Nanobody variants against a phage dATP triphosphohydrolase

The target was the dATP triphosphohydrolase of Acinetobacter phage SH-Ab 15497.

Target sequence: MDKLNIRDILRAQDVTRWQIVRTKKQSVAEHTFAVQAVLMRLVPLLISTYTAPMKVGFEERLLCECIMGAFWHDIPEVITGDIASPVKRLIRDGGDITPLDDLEKKVDPAFIKCYTAAKPLTLAIIKCADLMEMVYHLNEYGDQRANSHSWRVQHGINNAFHEHIHNCSENFPAFKWDVAHGLLIEMLDPSQETDIDSIVNGI

Starting nanobody, numbered sequentially along the chain: QLQLVESGGGLVQAGGSMRLSCAASGSDRLYNVGWHRQAPGKQRELVAAIFDIVTNYDDSVKGRFTISRDNTKNTVYLQMNSLKVEDTAVYYCARPLGSRPGDLYWGQGTQVTVSS

Computed backbone of the complex, before any changes:
């Protein structure tokens, strides 16, 4: 498989997420940047809790792998479009999702290198940030009426996040994964935003 | 076996207050919990929910009910003030199973009866 043309990669700005959920439209490009922003905070937090011996450059390599993997994780959607999770689940549970998985692997060799074949720790961290970004997005822009469809999706994704960090704690016990929960709480708190005037006026 | 256990229900006069508790047995963590109620002959309805620091309320209980969580006790509370006869129902706590929105694990329920 040849590389995608750069013009095809740039169409990530045009692929819209959340098509079956009542929330603000979000492009794949916007989601990708937001996941990378979460990773820029999450990876150093996880490293600060690391209890095993650490080779020189471990933090920088792990961050680089997470950022590269996150960039590529949704790029196949410039070809497939955004396929809603319930549809993928239906196909996986009642059929065979292998044709879609095989198509995604043909899009660009970098998708395999940076994401599909990434180390288990790298994939676990990317998935953590991906879930955190989704909860954040729905909290900011989704319908917050009790029991609305958007609210139910937000609750389900938040539960998936807690199950994921529990599994990470068992699979990667050298880190304290509850720092990810702390970061999510910070992301969900609107009072955390910086006062721009204080930055401009303070030196 | 892991279970959600509601407590605190009973009889109260209109205008009164009551606090319900939902506790999990074992290692089940109560990050995401909804309080639901079912009056006789009616469908079960969500009245309040909490996930992490975010709370949501049905319009019929806003300003009167407060949901909260004590992580050290792994317990979620529903404080119910200014109770009305219409609040009479069996109250259930529920938490999600996995990521599916409608896939809930339910407690046994606790009766709340508001007399005029």
């Amino acid at each position: 498989m040849d590389k995608l043309n750069i013009r095809d990669i740039l169409r990530a700005q045009d692929v819209t997420r959340w098509q079956i959920v009542r929330t603000k439209k979000q492009s794949v490009a916007e989601h990708t940047f937001a996941v990378q922003a979460v990773l820029m905070r999450l990876v150093p937090l996880l490293i600060s809790t690391y209890t095993a011996p650490m080779k020189v450059g471990f933090e920088e390599r792990l961050l680089c792998e997470c950022i590269m993997g996150a960039f590529w994780h949704d790029i196949p959607e410039v070809i497939t479009g955004d396929i809603a999770s319930p549809v993928k689940r239906l196909i996986r549970d009642g059929g065979d999702i292998t044709p879609l998985d095989d198509l995604e692997k043909k899009v660009d060799p970098a998708f395999i290198k940076c994401y599909t074949a990434a180390k288990p720790l790298t994939l676990a961290i990317i998935k953590c940030a991906d879930l955190m970004e989704m909860v954040y997005h729905l909290n900011e822009y989704g319908d917050q009426r009790a029991n609305s469809h958007s609210w139910r999706v937000q609750h389900g994704i938040n539960n998936a996040f807690h199950e994921h960090i529990h599994n990470c704690s068992e699979n990667f016990p050298a880190f304290k994964w509850d720092v990810a929960h702390g970061l999510l709480i910070e992301m969900l708190d609107p009072s955390q935003e910086t006062d721009i005037d204080s930055i401009v006026n303070g030196i | 076996q892991l279970q959600l256990v509601e407590s605190g229900g009973g009889l109260v006069q209109a205008g009164g207050s009551m606090r319900l508790s939902c506790a999990a047995s074992g290692s089940d963590r109560l990050y995401n919990v909804g309080w639901h109620r079912q009056a006789p002959g009616k469908q079960r309805e969500l009245v309040a929910a909490i996930f992490d620091i975010v709370t949501n309320y049905d319009d019929s209980v806003k300003g009167r009910f407060t949901i909260s969580r004590d992580n050290t006790k792994n317990t979620v509370y529903l404080q119910m003030n200014s109770l009305k006869v219409e609040d009479t129902a069996v109250y259930y706590c529920a938490r999600p199973l996995g990521s599916r929105p409608g896939d809930l694990y339910w407690g046994q329920g606790t009766q709340v009866t508001v007399s005029s």

All structures and outcomes here were computed rather than measured, and real binding may differ.

Design 1. The binder's CDR3 received two replacements, L to K at position 97 and S to A at position 99. L97 had only grazed target N159, and S99 had lightly touched target R89, G156, N159 and A160. The pair was predicted to be beneficial and became the baseline. K97 just reached target N159 and E163, A99 brushed G156, I157 and A160, and binder N32 gained packing against target H155. A lysine near the acidic E163 may have helped, as may a small nonpolar residue against the helix, but neither replacement was tested alone.

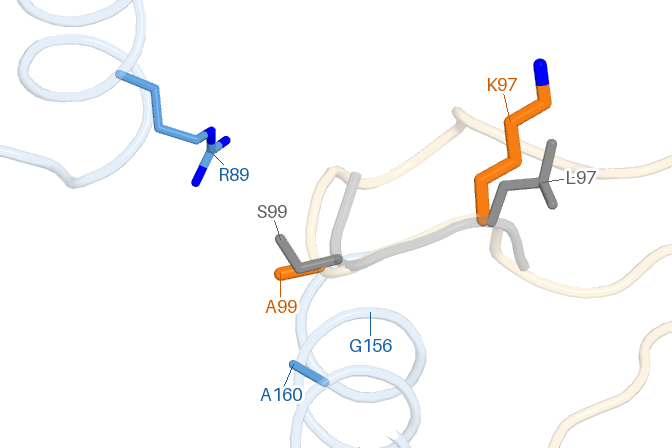
Replacements L to K at position 97 and S to A at position 99, with old side chains in gray, new ones in orange, and target R89, G156 and A160 in blue. These views use one predicted model apiece and draw its polar contacts as dashes; some don't hold up in repeat predictions, and the text doesn't count them.

Design 2. The replacement was G to T at position 98 in CDR3, where the glycine backbone had hydrogen-bonded to target N159. This design came out behind in the prediction and was set aside. T98 lost that bond and made only faint contact with target G156. Glycine permits backbone shapes that a branched threonine resists, and the loop probably needed one of them.

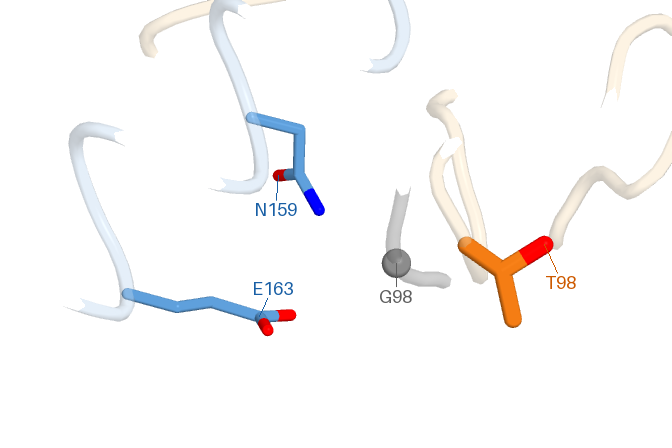
G to T at position 98, shown with target N159 and E163.

Design 3. R to D at position 100 was combined with P to Q at position 101, both in CDR3. R100 had sat close to the like-charged target R89, while P101 had rested on target R152 and V153. The combination was computed to be unfavorable, and the baseline stood. D100 formed a salt bridge with R89, but Q101 gave up the proline's packing, and binder P96 and G98 lost contacts with target N159. These losses along the loop may have outweighed the improved charge pairing and a few gains elsewhere.

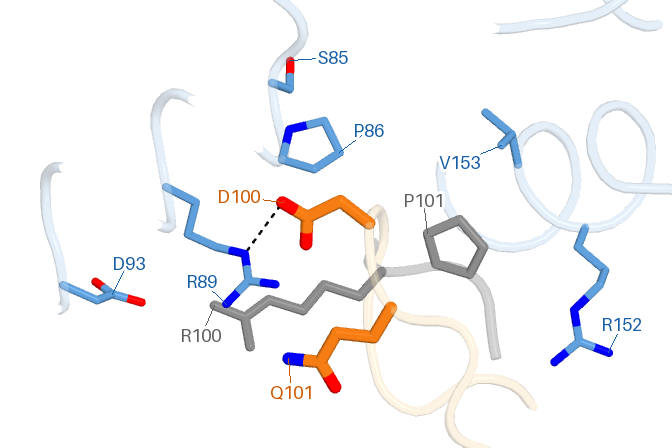
R to D at position 100 and P to Q at position 101, near target R89, D93, R152 and V153.

Design 4. In CDR2, F to L at position 51 replaced a ring that had lain against target Q154, H155 and N158. The change was predicted to be neutral and was not kept. Leucine touched the same residues, although binder D52 lost packing with target I185, and binder I53 with target L188 and D189. An aromatic ring therefore seemed dispensable here.

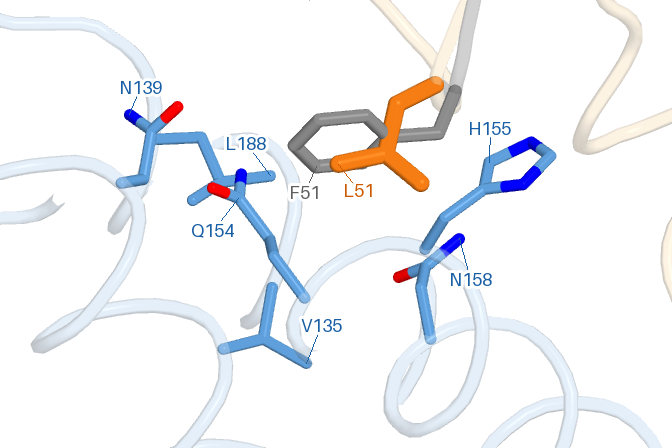
F to L at position 51, beside target Q154, H155 and N158.

Design 5. This design paired N to D at position 56 in CDR2 with R to P at position 100 in CDR3. N56 had hydrogen-bonded to the target's Q144 backbone and to W151, against which it also packed, and R100 had lain near target R89. The pair came out far behind in the prediction and was dropped. The binder could not be placed reliably, so there were no new contacts to interpret. Aspartate lacks asparagine's hydrogen-bond donor and proline restricts the backbone, so either could have been responsible.

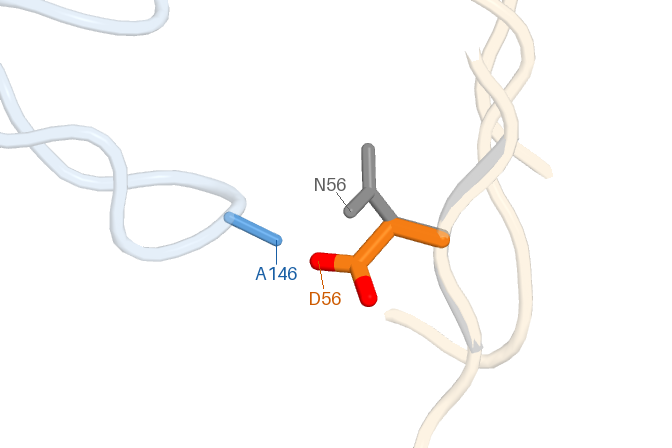
N to D at position 56 near target A146, with the old binder laid onto the new pose.

Design 6. F to Q at position 51 put a polar amide where the ring had contacted target Q154, H155 and N158. It was computed to be favorable and was carried into the baseline. Q51 still packed against Q154 and N158 and now hydrogen-bonded to the backbone of H155. Binder D52 and N56 gained packing with target H162 and A146, respectively, and binder R95 formed a salt bridge with target E163, while contacts with target L188 and D189 were lost. Since leucine had made no difference, the benefit probably came from an amide suiting this polar stretch of helix more than from removing the ring.

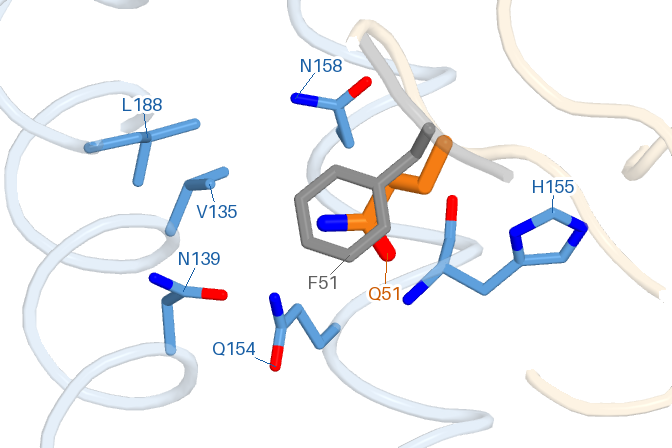
F to Q at position 51, with target Q154, H155, N158 and L188.

Design 7. P to H at position 96 altered a CDR3 residue that had nestled against target H155, G156 and N159, with a backbone hydrogen bond to N159. The replacement was predicted to be strongly deleterious and was discarded. H96 kept all of those contacts, so they did not explain the result. Among shifts elsewhere, binder N56 lost its hydrogen bond to target W151. Proline's compact, rigid ring may have helped to seat the binder as a whole.

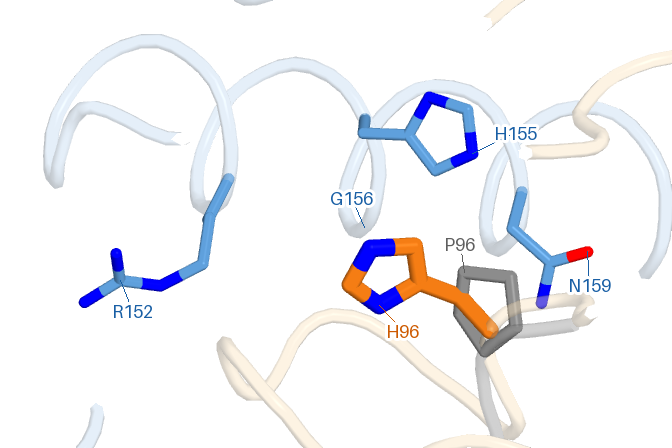
P to H at position 96, among target R152, H155, G156 and N159.

Design 8. P to D at position 101 introduced a charge where proline had leaned on target R152 and V153. The design came out slightly behind in the prediction, so proline stayed. D101 made a salt bridge with R152 and a hydrogen bond to target H149, but the original packing disappeared, as did the bond from binder G98 to target N159. The new polar contacts apparently fell just short of repaying those losses.

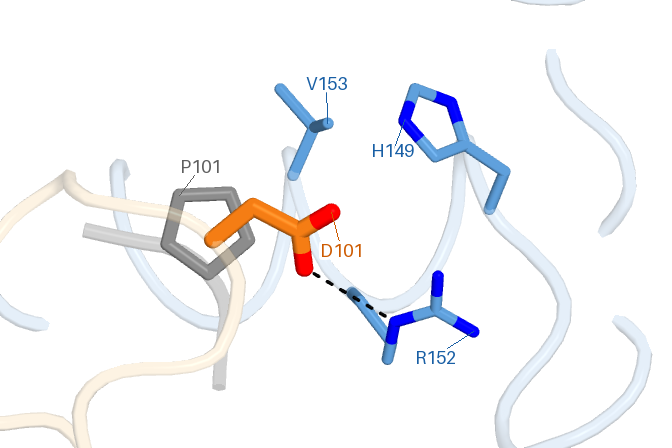
P to D at position 101, alongside target H149, R152 and V153.

Design 9. N to D at position 32 in CDR1 accompanied Q to F at position 51. N32 had packed against target H155, N158 and N159 and hydrogen-bonded to N158, while Q51 had touched target Q154 and N158 and bonded to the H155 backbone. The pair was computed to be highly unfavorable, leaving the baseline unchanged. D32 bonded to N158 and the N159 backbone but no longer packed against H155 or N159, and F51 lost the glutamine's hydrogen bond. Undoing design 6 probably explained part of the drop, and a new charge within the interface may have added to it.

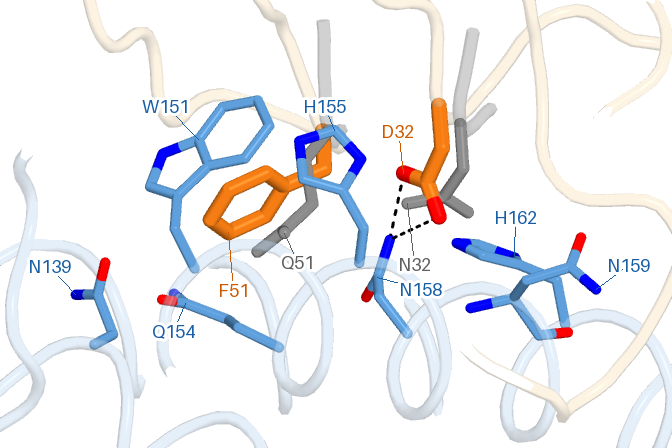
N to D at position 32 and Q to F at position 51, with target Q154, H155, N158 and N159.

Design 10. In CDR1, Y to H at position 31 shortened a side chain that had spanned target H162 and H181. This was predicted to be deleterious, and tyrosine was retained. H31 reached only H162. Binder N56 also lost packing with target A146 and W151, and binder P96 lost its bond to target N159. The larger ring was likely needed to bridge the two target histidines.

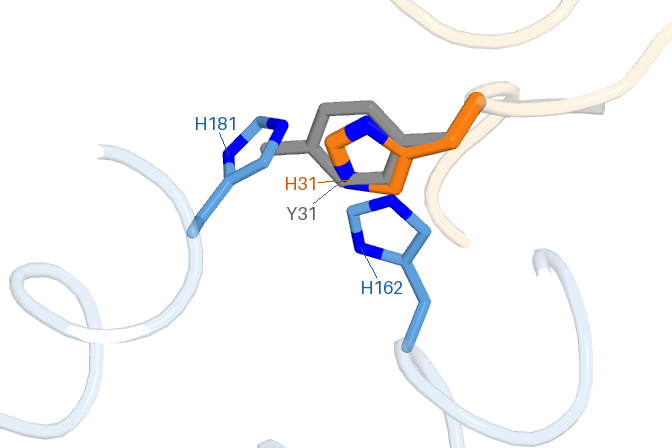
Y to H at position 31, next to target H162 and H181.

Design 11. The replacements were D to L at position 52 in CDR2 and P to K at position 101 in CDR3. D52 had hydrogen-bonded to target N158, H162 and H181 and touched I185, while P101 had covered target R152 and V153. The design fell far behind in the prediction and was not kept. No dependable binding arrangement emerged. Leucine cannot make the aspartate's side-chain hydrogen bonds, and lysine might have repelled R152, but their effects could not be separated.

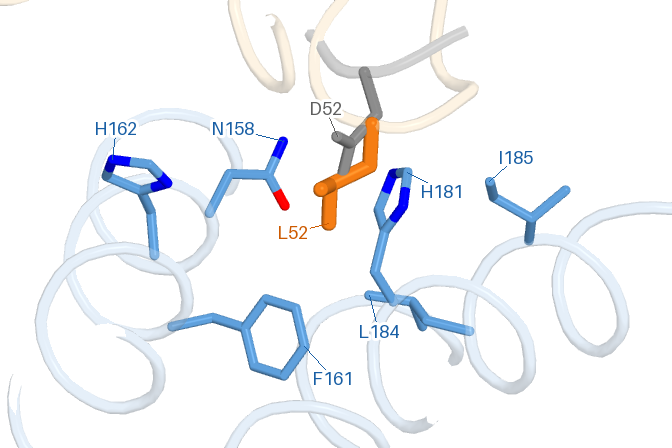
D to L at position 52, with target N158, H162, H181 and I185.

Design 12. D to Y at position 52 came with R to K at position 100. D52 had held its polar network with target N158, H162 and H181, and in this baseline R100 lay against target R89 and formed a salt bridge with target D93. These replacements were computed to be very unfavorable and were rejected. The binder's position on the target was left uncertain. Because lysine preserved the charge, the bulky tyrosine was the likelier cause, though it was never tested alone.

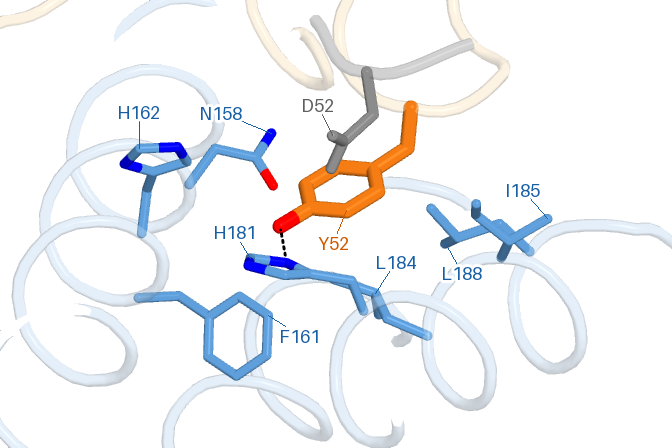
D to Y at position 52, near target N158, F161, H162 and H181.

Design 13. L to Y at position 104 changed a CDR3 residue that had made no consistent contact with the target. It came out ahead in the prediction and joined the baseline. Y104 lightly touched target N147, W151, R152 and H155. The longer aromatic side chain may have filled space at the edge of the interface, although such faint contacts offered only a partial explanation.

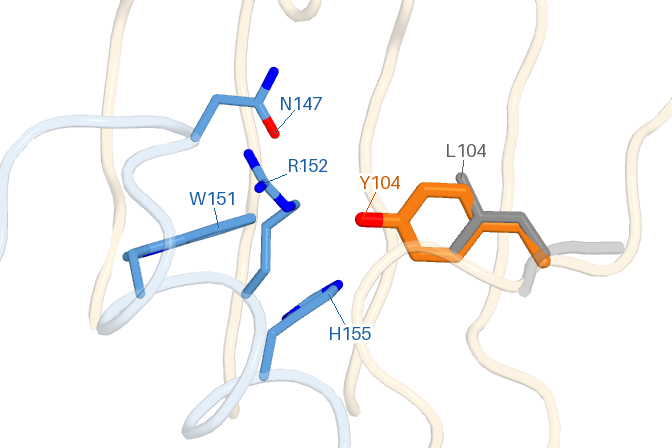
L to Y at position 104, with target N147, W151, R152 and H155.

Design 14. I to Y at position 53 enlarged a CDR2 residue that had rested against target I185. The effect was predicted to be neutral, so isoleucine remained. Y53 also packed against I185 and found no new partner, while binder D52 lost packing with target H162. Either side chain seemed to supply enough nonpolar surface.

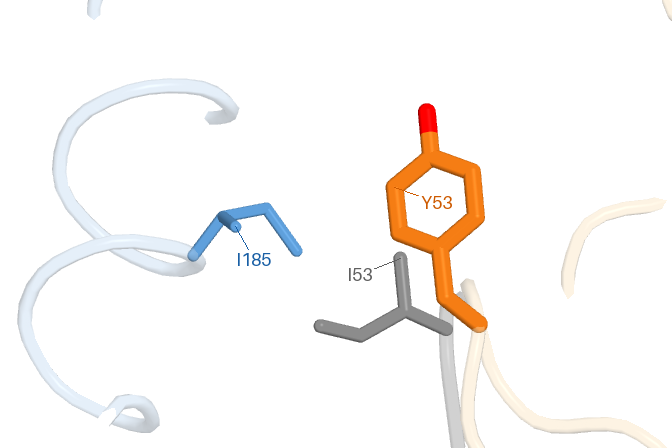
I to Y at position 53, beside target I185.

Design 15. CDR3 received G to F at position 98 and P to K at position 101. The G98 backbone had hydrogen-bonded to target N159 and E163, and P101 had sat on target R152 and V153. The pair was predicted to be severely deleterious, and the baseline held. The modelled complex was too uncertain for its contacts to be read. Both positions had resisted single replacements, so crowding by phenylalanine and a positive charge near R152 were both plausible causes.

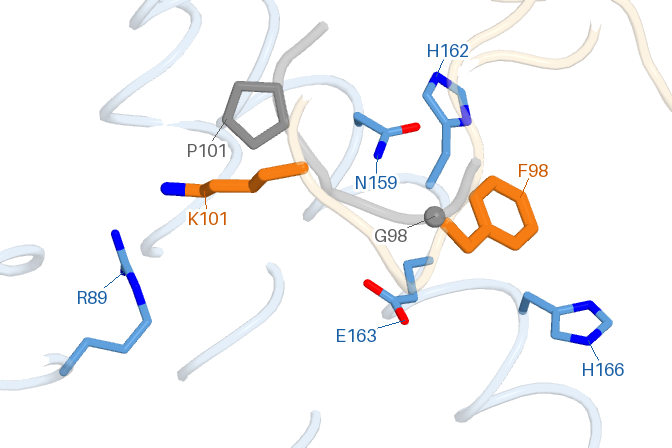
G to F at position 98 and P to K at position 101, with target R89, N159 and E163 and the old binder laid onto the new pose.

Design 13 was the best overall, carrying Q51, K97, A99 and Y104. It came out far ahead of the starting nanobody in the prediction, with a confidently modelled interface.

Final sequence: QLQLVESGGGLVQAGGSMRLSCAASGSDRLYNVGWHRQAPGKQRELVAAIQDIVTNYDDSVKGRFTISRDNTKNTVYLQMNSLKVEDTAVYYCARPKGARPGDYYWGQGTQVTVSS

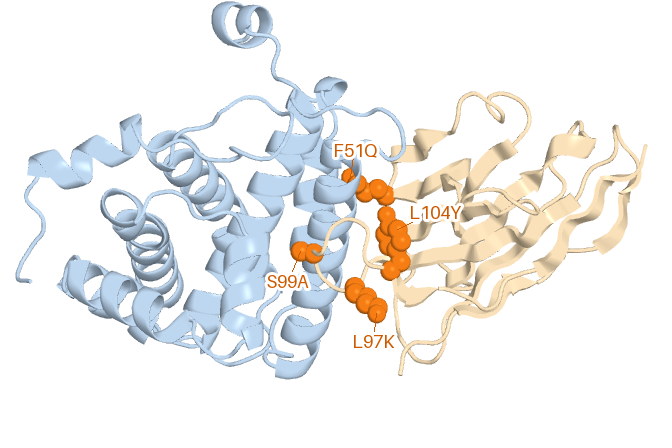
The whole final complex, with the target in pale blue, the binder in pale orange, and side chains that differ from the start as orange spheres.

The predictions favored a binder that lay along the target helix from W151 to E163 and met it with well-placed polar groups. Binder N32, Q51 and D52 gathered around target N158, with glutamine preferred over phenylalanine or leucine at position 51. Binder D52 and the large ring of Y31 engaged target H162 and H181, while binder L46, A49 and N56 surrounded target W151. Binder position 53 accepted either isoleucine or tyrosine against target I185.

In CDR3, the predictions favored keeping P96, G98 and P101, probably for loop shape as well as contact, and placing tyrosine at position 104. K97 and A99 were favored as a pair, and binder R95 and R100 met the acidic target residues E163 and D93. The clearest things to avoid were replacing those prolines or the glycine, even in exchange for a salt bridge, and shrinking the ring at position 31. Aspartate at binder position 32 or 56 and bulky residues at position 52 also looked risky, although that evidence came only from paired replacements.